# Side-chain swaps in a minibinder against an HPF/RaiA family protein

The target is an HPF/RaiA family ribosome-associated protein from Actinomycetota.

Target sequence: MTLPDELSIVDQTLRIGAGVEPSERPAIVEHWTSLDHRLRSFDPAAVELQLTVKERDTPSQKATLEAWIAGFPRLVATSHRTDFDAAMMEVRDDLIRQITDTKQRTEPRNNKHRRDTTRHG

Starting binder sequence: SKEEEFERLMERGQEASEARDQEAEEKVEEELKEFLESLSEEERNEIVRNAHRYLKRFRRFFQRFMLRMIREGLFPGLTEEEFVERFQRFLQQ

Modelled complex:
């Protein structure tokens, strides 16, 4: 059973960059529990998240959430929402979608002993 | 010794990570990267061969640092996936 924050992979792996204060980290981690759920099958040491926000609280605000997950290409989620909280939710949801899509792309490898094209050939 | 210097840097990084001092952690990681760059390829490979020791002692900090270094090309014969698979038992401690 996974409790909030006890084994939160987001809390263990998130690095805050430009545009976000360290004091804001706990609230972001709390709001990103859906991302934690998506990531909980991975080893925390194999995941790195980096959040940066350019031109915060302006019409040109750009939030960028990058993810390095072992075995995955680098994933990048961006948001141009001018509301900071909305931007955080958008990059969260975009990254979740990308992780899901990437798992589907690697499904033949995750099904280790079979169904590859060499087995069909 | 080089092993003692590596371990001393790892201890500082782990302490910074536990304190949630991201700036200090990033500084130590840069020092660790410079240290690794000063080693021969064989010496860097020895760190990989002894990864189980460092995983037991430094746990998550060592794991994240190594995966970052693999990503940055300091261990060209090793992928992130191979590192995780090879040491998965120790990565879950």
């Amino acid at each position: 059973m996974t409790l909030p924050d006890e084994l939160s992979i987001v809390d263990q792996t998130l690095r805050i960059g430009a545009g976000v204060e360290p004091s804001e980290r706990p609230a972001i981690v709390e709001h990103w529990t859906s991302l934690d759920h998506r990531l909980r099958s991975f080893d925390p040491a194999a995941v790195e998240l980096q959040l940066t926000v350019k031109e915060r609280d302006t019409p040109s605000q750009k939030a960028t959430l990058e993810a390095w997950i072992a075995g995955f290409p680098r994933l990048v989620a961006t948001s141009h929402r001018t509301d900071f909280d909305a931007a955080m939710m958008e990059v969260r949801d975009d990254l979740i979608r990308q992780i899901t899509d990437t798992k589907q792309r690697t499904e033949p490898r995750n099904n280790k002993h079979r169904r590859d094209t060499t087995r069909h050939g | 010794s080089k092993e003692e210097e590596f371990e001393r840097l790892m201890e500082r990084g782990q302490e910074a990570s536990e304190a949630r001092d991201q700036e200090a952690e990033e500084k130590v990681e840069e020092e660790l990267k410079e240290f690794l760059e000063s080693l021969s390829e064989e010496e860097r490979n020895e760190i990989v061969r002894n990864a189980h020791r460092y995983l037991k002692r430094f746990r998550r900090f060592f794991q994240r640092f190594m995966l970052r270094m693999i990503r940055e090309g300091l261990f060209p014969g090793l992928t992130e996936e191979e590192f995780v698979e090879r040491f998965q038992r120790f990565l879950q401690q």

All structures and binding effects described here are computed predictions, not experimental measurements.

## Valine in place of Arg60, methionine in place of Phe87

For the Val60/Met87 variant, predicted affinity improves over the starting binder. Arg60 packs against target Gln12 and hydrogen-bonds to its backbone, whereas valine rests on target Ala45, a plausible nonpolar match. Binder Arg59 also gains a salt bridge to target Asp43. Position 87 makes no steady contact either way, but the swaps' effects cannot be separated. This variant becomes the running best.

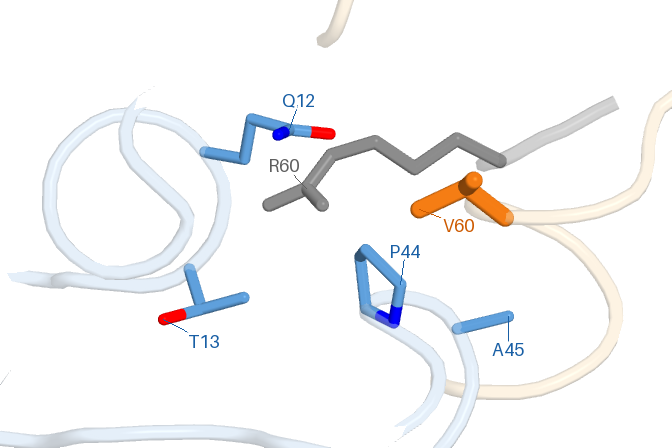
Valine (orange) in place of Arg60 (gray), with target Gln12, Thr13, Pro44 and Ala45 (blue). In every panel, a dashed line is a polar contact in that particular model; the text follows the consensus of the predictions, so the two can differ.

## Lysine in place of Arg20 and Arg68, glutamate in place of Gln22

Following these swaps, the modelled complex shows greatly impaired binding. In the running best, Arg20 and Arg68 form salt bridges with target Asp11 and Glu48, respectively, while Gln22 lies against target Arg15 and Ile16. The variant cannot be placed reliably. Both lysines keep the positive charge, so their shorter reach or the new acid may be responsible.

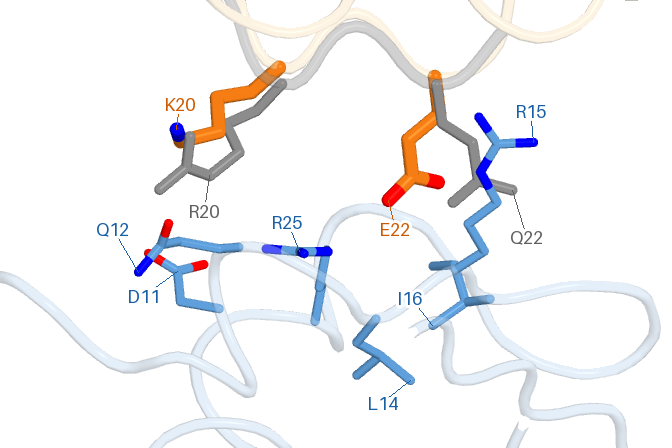
Lysine in place of Arg20 and glutamate in place of Gln22, overlaid on the earlier pose near target Asp11, Arg15 and Ile16.

## Histidine in place of Glu25, leucine in place of Glu29, valine in place of Arg64

Computed binding for this variant shows a large loss relative to the running best. The swaps remove both glutamates that pair with target Arg15, and the arginine that hydrogen-bonds to the target's Gln12 backbone. No dependable binding geometry emerges, possibly because these polar links position the binder.

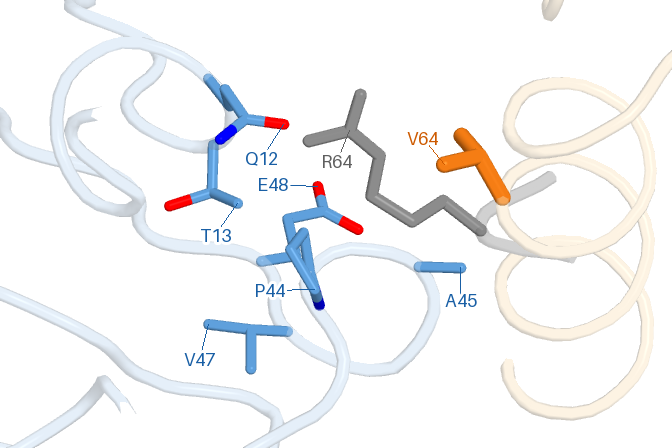
Valine in place of Arg64, overlaid on the earlier pose near target Gln12, Ala45 and Glu48.

## Tyrosine in place of Arg59, glutamine in place of Glu81

This pair is predicted to be unfavorable for binding. Beforehand, Arg59 pairs with target Asp43, and Glu81 sits against target Gly71. Both replacements are uncharged, but the variant's placement is too uncertain to show what they touch or which one matters.

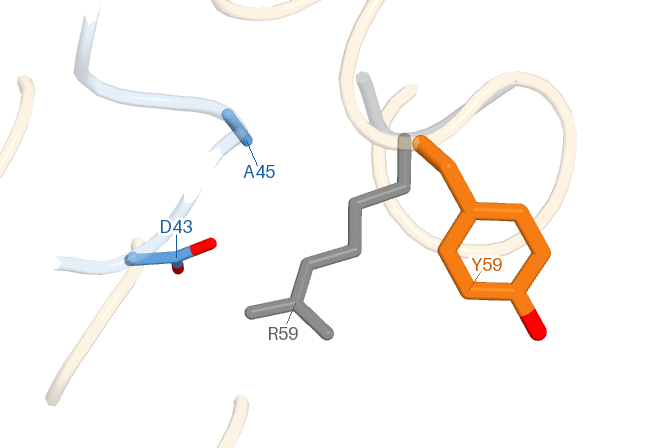
Tyrosine in place of Arg59, overlaid on the earlier pose near target Asp43 and Ala45.

## Glutamate in place of Arg20, lysine in place of Arg64

The prediction for these swaps is a major setback, with no well-defined complex. Glutamate in the binder's loop could repel target Asp11, the former salt-bridge partner. Lysine may also fail to reproduce Arg64's hydrogen bond to the target backbone.

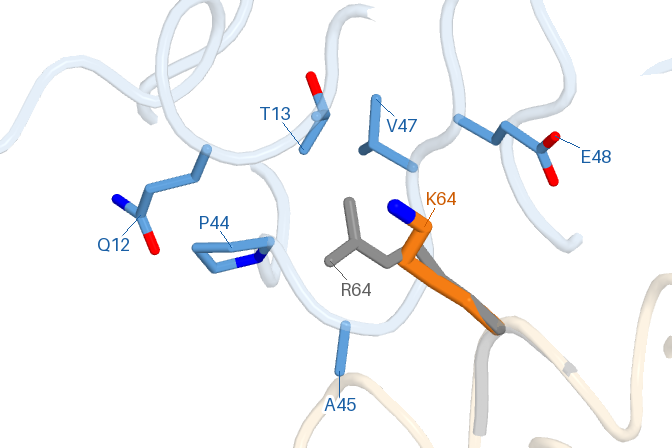
Lysine in place of Arg64, overlaid on the earlier pose near target Gln12, Pro44 and Glu48.

## Leucine in place of Arg20 and Phe75, arginine in place of Val60

With these swaps, the binder is expected to bind far less strongly. Leu20 cannot form a salt bridge with target Asp11, and restoring Arg60 removes the valine that rests on target Ala45. Binder Phe75, in a loop, has no steady contact to lose. The new contacts are uncertain.

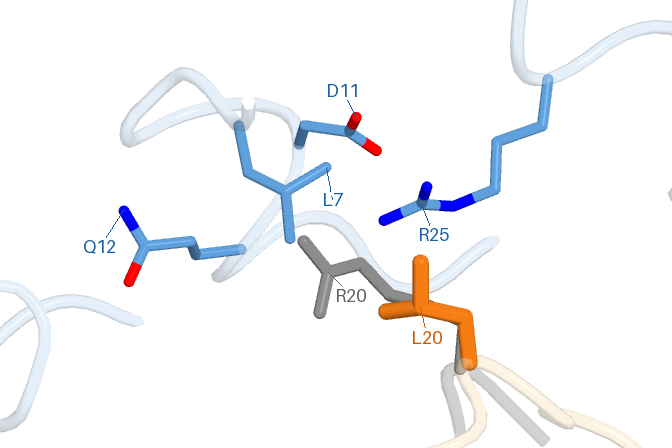
Leucine in place of Arg20, with target Leu7, Asp11, Gln12 and Arg25.

## Lysine in place of Gln22, aspartate in place of Glu25, glutamine in place of Glu29

For this variant, predicted affinity declines sharply. All three original residues contact target Arg15 from the binder's second helix. Adding a positive charge, shortening one acid and neutralizing the other probably makes a poorer partner for arginine, although no reliable model confirms this.

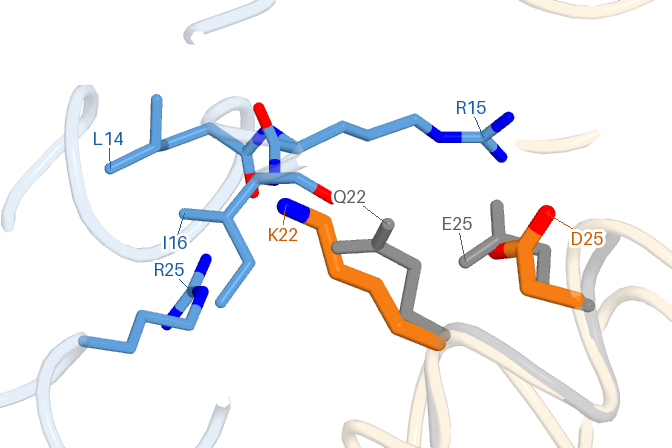
Lysine in place of Gln22 and aspartate in place of Glu25, overlaid on the earlier pose near target Arg15 and Ile16.

## Leucine in place of Arg20, aspartate in place of Arg68

Following these swaps, the modelled complex shows impaired binding and an uncertain arrangement. Binder Arg20 and Arg68 sit near like charges, target Arg25 and Arg15, but also pair with target Asp11 and Glu48. Losing those attractions may outweigh any relief from repulsion.

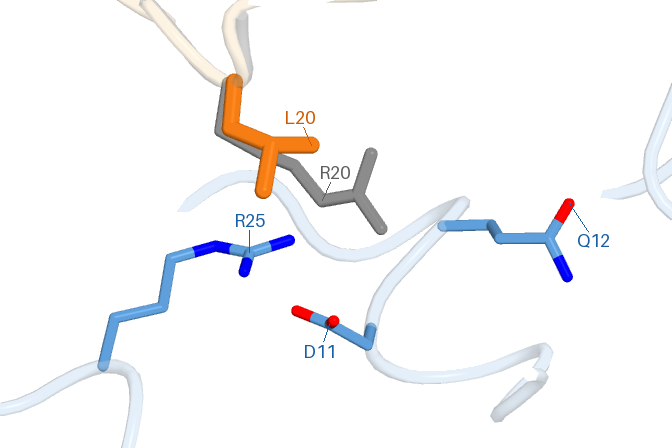
Leucine in place of Arg20, overlaid on the earlier pose near target Asp11, Gln12 and Arg25.

## Methionine in place of Gln22, isoleucine in place of Glu29, asparagine in place of Val60

Computed binding for this variant falls far below the running best. Nonpolar side chains replace the glutamine that hydrogen-bonds to the target's Ile16 backbone and an acid paired with target Arg15. Conversely, a polar amide replaces the valine against target Ala45. Any of these could be a mismatch, and the variant's orientation is unresolved.

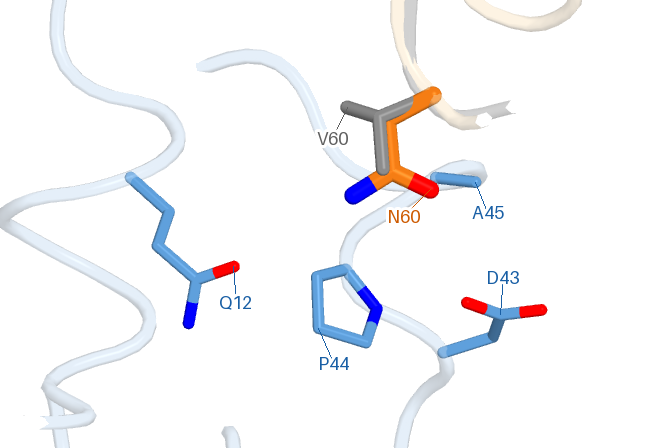
Asparagine in place of Val60, overlaid on the earlier pose near target Pro44 and Ala45.

## Glycine in place of Gln63, alanine in place of Val84

This pair is predicted to be favorable for binding. Gln63 packs against target Ala45, which glycine only grazes, while Ala84 keeps valine's contact with target Ala70. Binder Val60 now reaches target Pro44, and binder Met87 meets target Ala45 and Ala46. Smaller residues may let the fourth and fifth helices settle against this target loop. Both swaps join the running best.

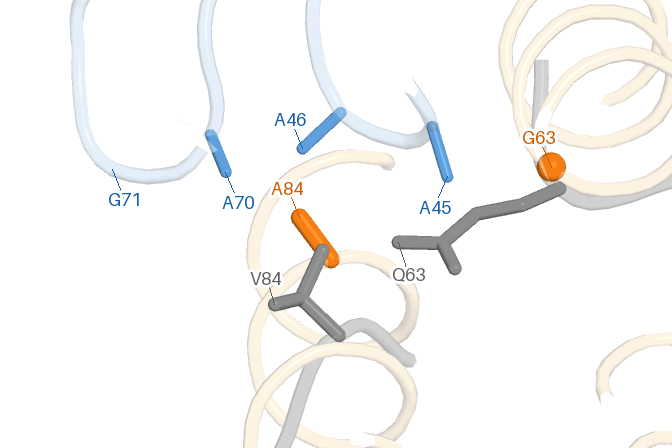
Alanine in place of Val84 and glycine in place of Gln63, with target Ala45, Ala46, Ala70 and Gly71.

## Aspartate in place of Glu29, alanine in place of Glu80

The prediction for these swaps is a setback. Asp29 retains the salt bridge to target Arg15, and binder position 80 has no steady contact before or after. The contacts do not explain the loss.

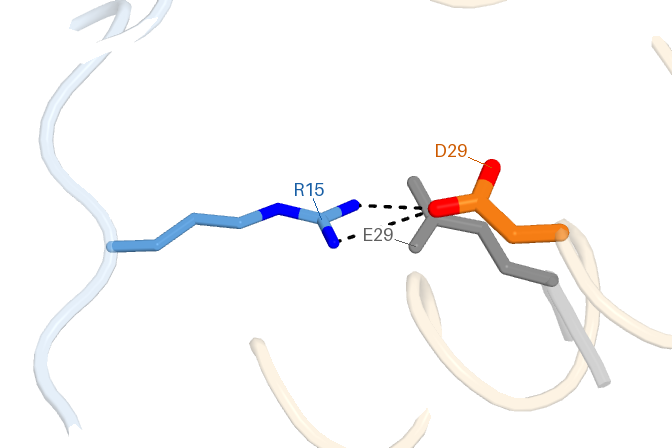
Aspartate in place of Glu29, with target Arg15.

## Glutamine in place of Glu29, valine in place of Arg59

Edited this way, the binder is expected to bind much more weakly, and its position on the target is uncertain. Arg59 only brushes target Ala45 in the running best, whereas Glu29 pairs with target Arg15. Neutralizing that acid is a plausible cause, though valine may contribute.

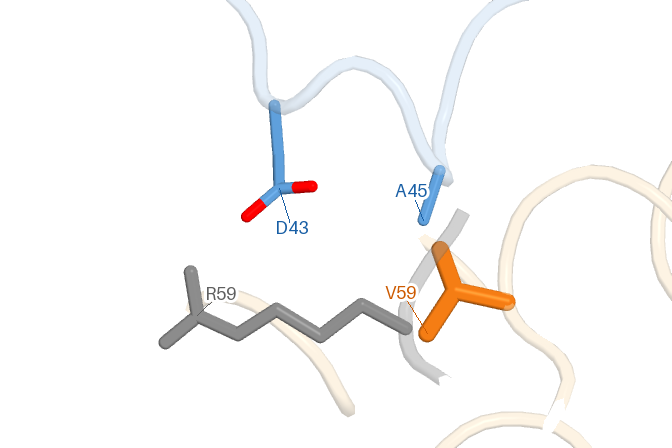
Valine in place of Arg59, with target Asp43 and Ala45.

## Threonine in place of Val60 and Gly63

For the double-threonine variant, predicted affinity declines. Both threonines contact target Ala45, but position 60 loses target Pro44. Binder Met87 loses its packing, and binder Arg20 its hydrogen bond to the target's Asp11 backbone. Added bulk or polarity may disturb the close fit.

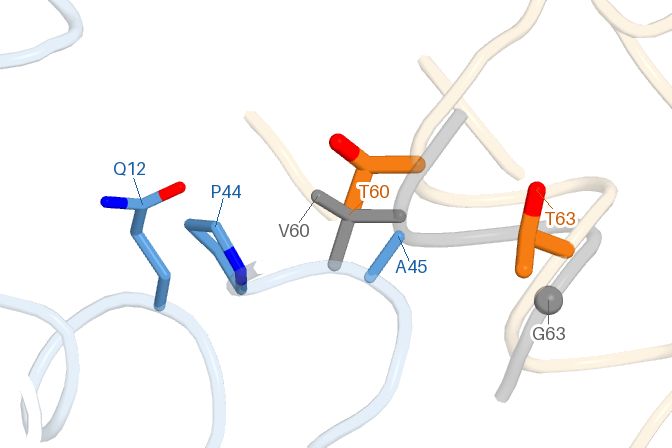
Threonine in place of Val60 and Gly63, with target Gln12, Pro44 and Ala45.

## Methionine in place of Arg71, proline in place of Leu91

Following these swaps, modelled binding is severely impaired, with no trustworthy placement. Arg71 pairs with target Glu48 and lies against target Trp68, and methionine cannot supply its charge. Leu91 scarcely reaches target Asp43, but proline could distort the end of the binder's fifth helix.

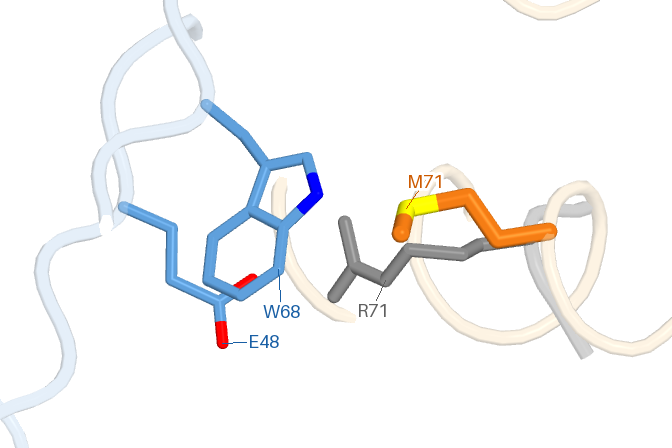
Methionine in place of Arg71, overlaid on the earlier pose near target Glu48 and Trp68.

## Asparagine in place of Arg59, lysine in place of Arg71

Computed binding here shows a large loss relative to the running best. Lysine keeps the charge but lacks arginine's flat guanidinium group, which may suit target Glu48 and Trp68. Arg59, lightly touching target Ala45, also changes and the new geometry is unreliable, so this remains an inference.

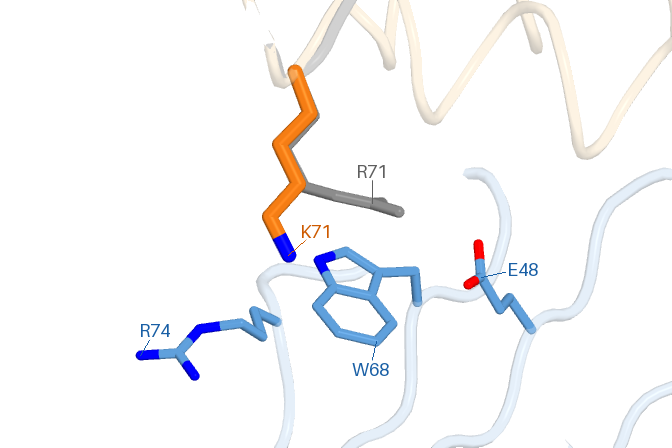
Lysine in place of Arg71, overlaid on the earlier pose near target Glu48, Trp68 and Arg74.

## Isoleucine in place of Met10, alanine in place of His52, lysine in place of Leu91

These swaps are predicted to be favorable for binding, and they enter the running best. Binder positions 10 and 52, in the first and third helices, make no steady target contact, and Lys91 gives up leucine's marginal touch on target Asp43. The contacts leave the gain unexplained.

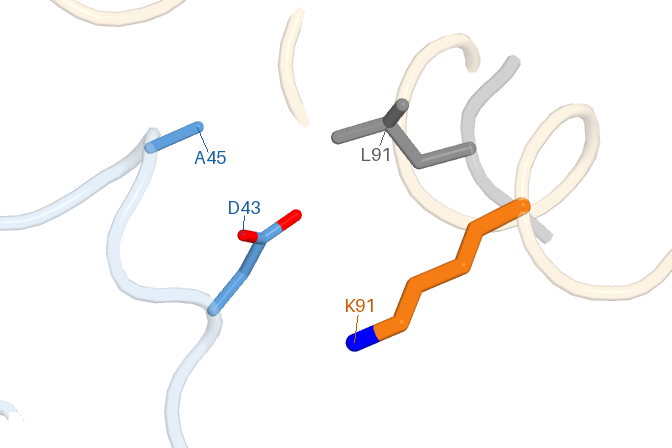
Lysine in place of Leu91, with target Asp43 and Ala45.

## Tyrosine in place of Arg59, glutamine in place of Glu80 and Glu81

The prediction for these swaps is an improvement, and they are carried forward. Arg59, again paired with target Asp43 in the running best, gives way to a tyrosine that hydrogen-bonds to Asp43 and packs against it and target Ala45. Neither glutamine makes steady contact, and binder Met87 loses target Ala46. Tyr59 and Gln81 fare worse together in the earlier step, so their value apparently depends on Gln80 or the intervening swaps.

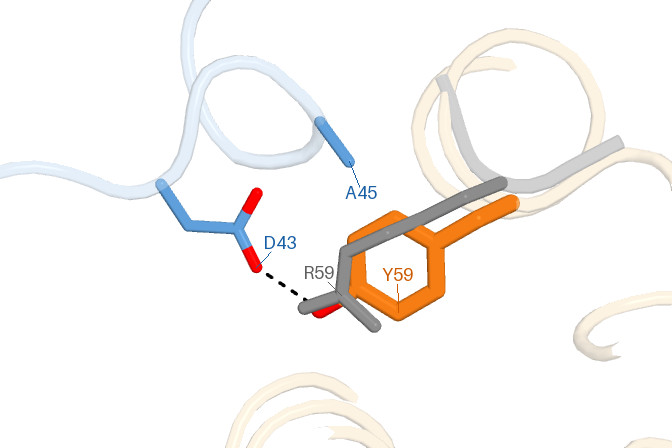
Tyrosine in place of Arg59, with target Asp43 and Ala45.

## Glutamate in place of Arg20, aspartate in place of Leu67, histidine in place of Arg68

With these swaps, the binder is expected to bind far less strongly. They remove the arginines paired with target Asp11 and Glu48, and put a charge where leucine covers target Ala46. Lost attraction and the cost of burying an acid are plausible causes, but the variant has no dependable placement.

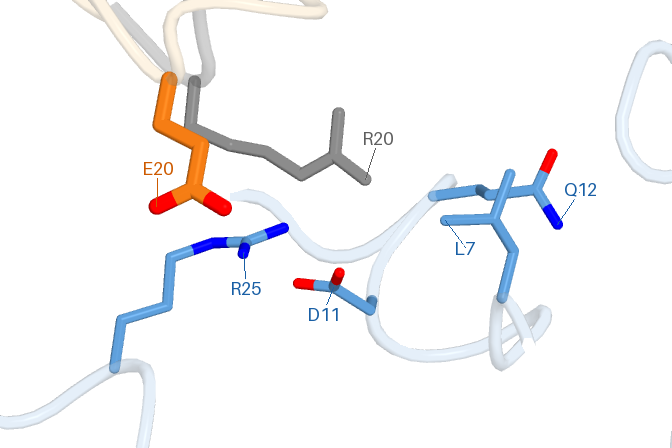
Glutamate in place of Arg20, overlaid on the earlier pose near target Asp11 and Arg25.

## The resulting design and the target's preferences

The overall best design carries Ile10, Ala52, Tyr59, Val60, Gly63, Gln80, Gln81, Ala84, Met87 and Lys91. Its predicted binding is far better than the starting binder's, and its interface is modelled with confidence.

Final binder sequence: SKEEEFERLIERGQEASEARDQEAEEKVEEELKEFLESLSEEERNEIVRNAARYLKRFYVFFGRFMLRMIREGLFPGLTQQEFAERMQRFKQQ

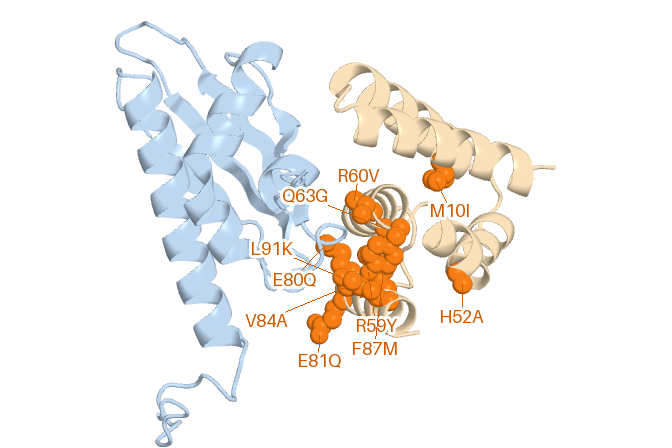
The final complex, with the target pale blue, the binder pale orange and side chains that differ from the start as orange spheres.

The predictions favor keeping the binder's polar anchors: Arg20 for target Asp11, Gln22 for the target's Ile16 backbone, and Glu25 and Glu29 for target Arg15. On the fourth helix, they favor Arg64 for hydrogen bonds to the target backbone, and Arg68 and Arg71 for target Glu48, with Arg71 also against target Trp68.

Around the target's Asp43–Ala46 loop, they favor nonpolar Leu67 and Met87, compact residues at binder positions 60 and 63, and, in the final context, Tyr59. They disfavor neutralizing or reversing the anchors' charges, substituting lysine for the anchoring arginines, and placing polar side chains at 60 or 67. Because every step combines swaps, these preferences for individual positions remain inferences.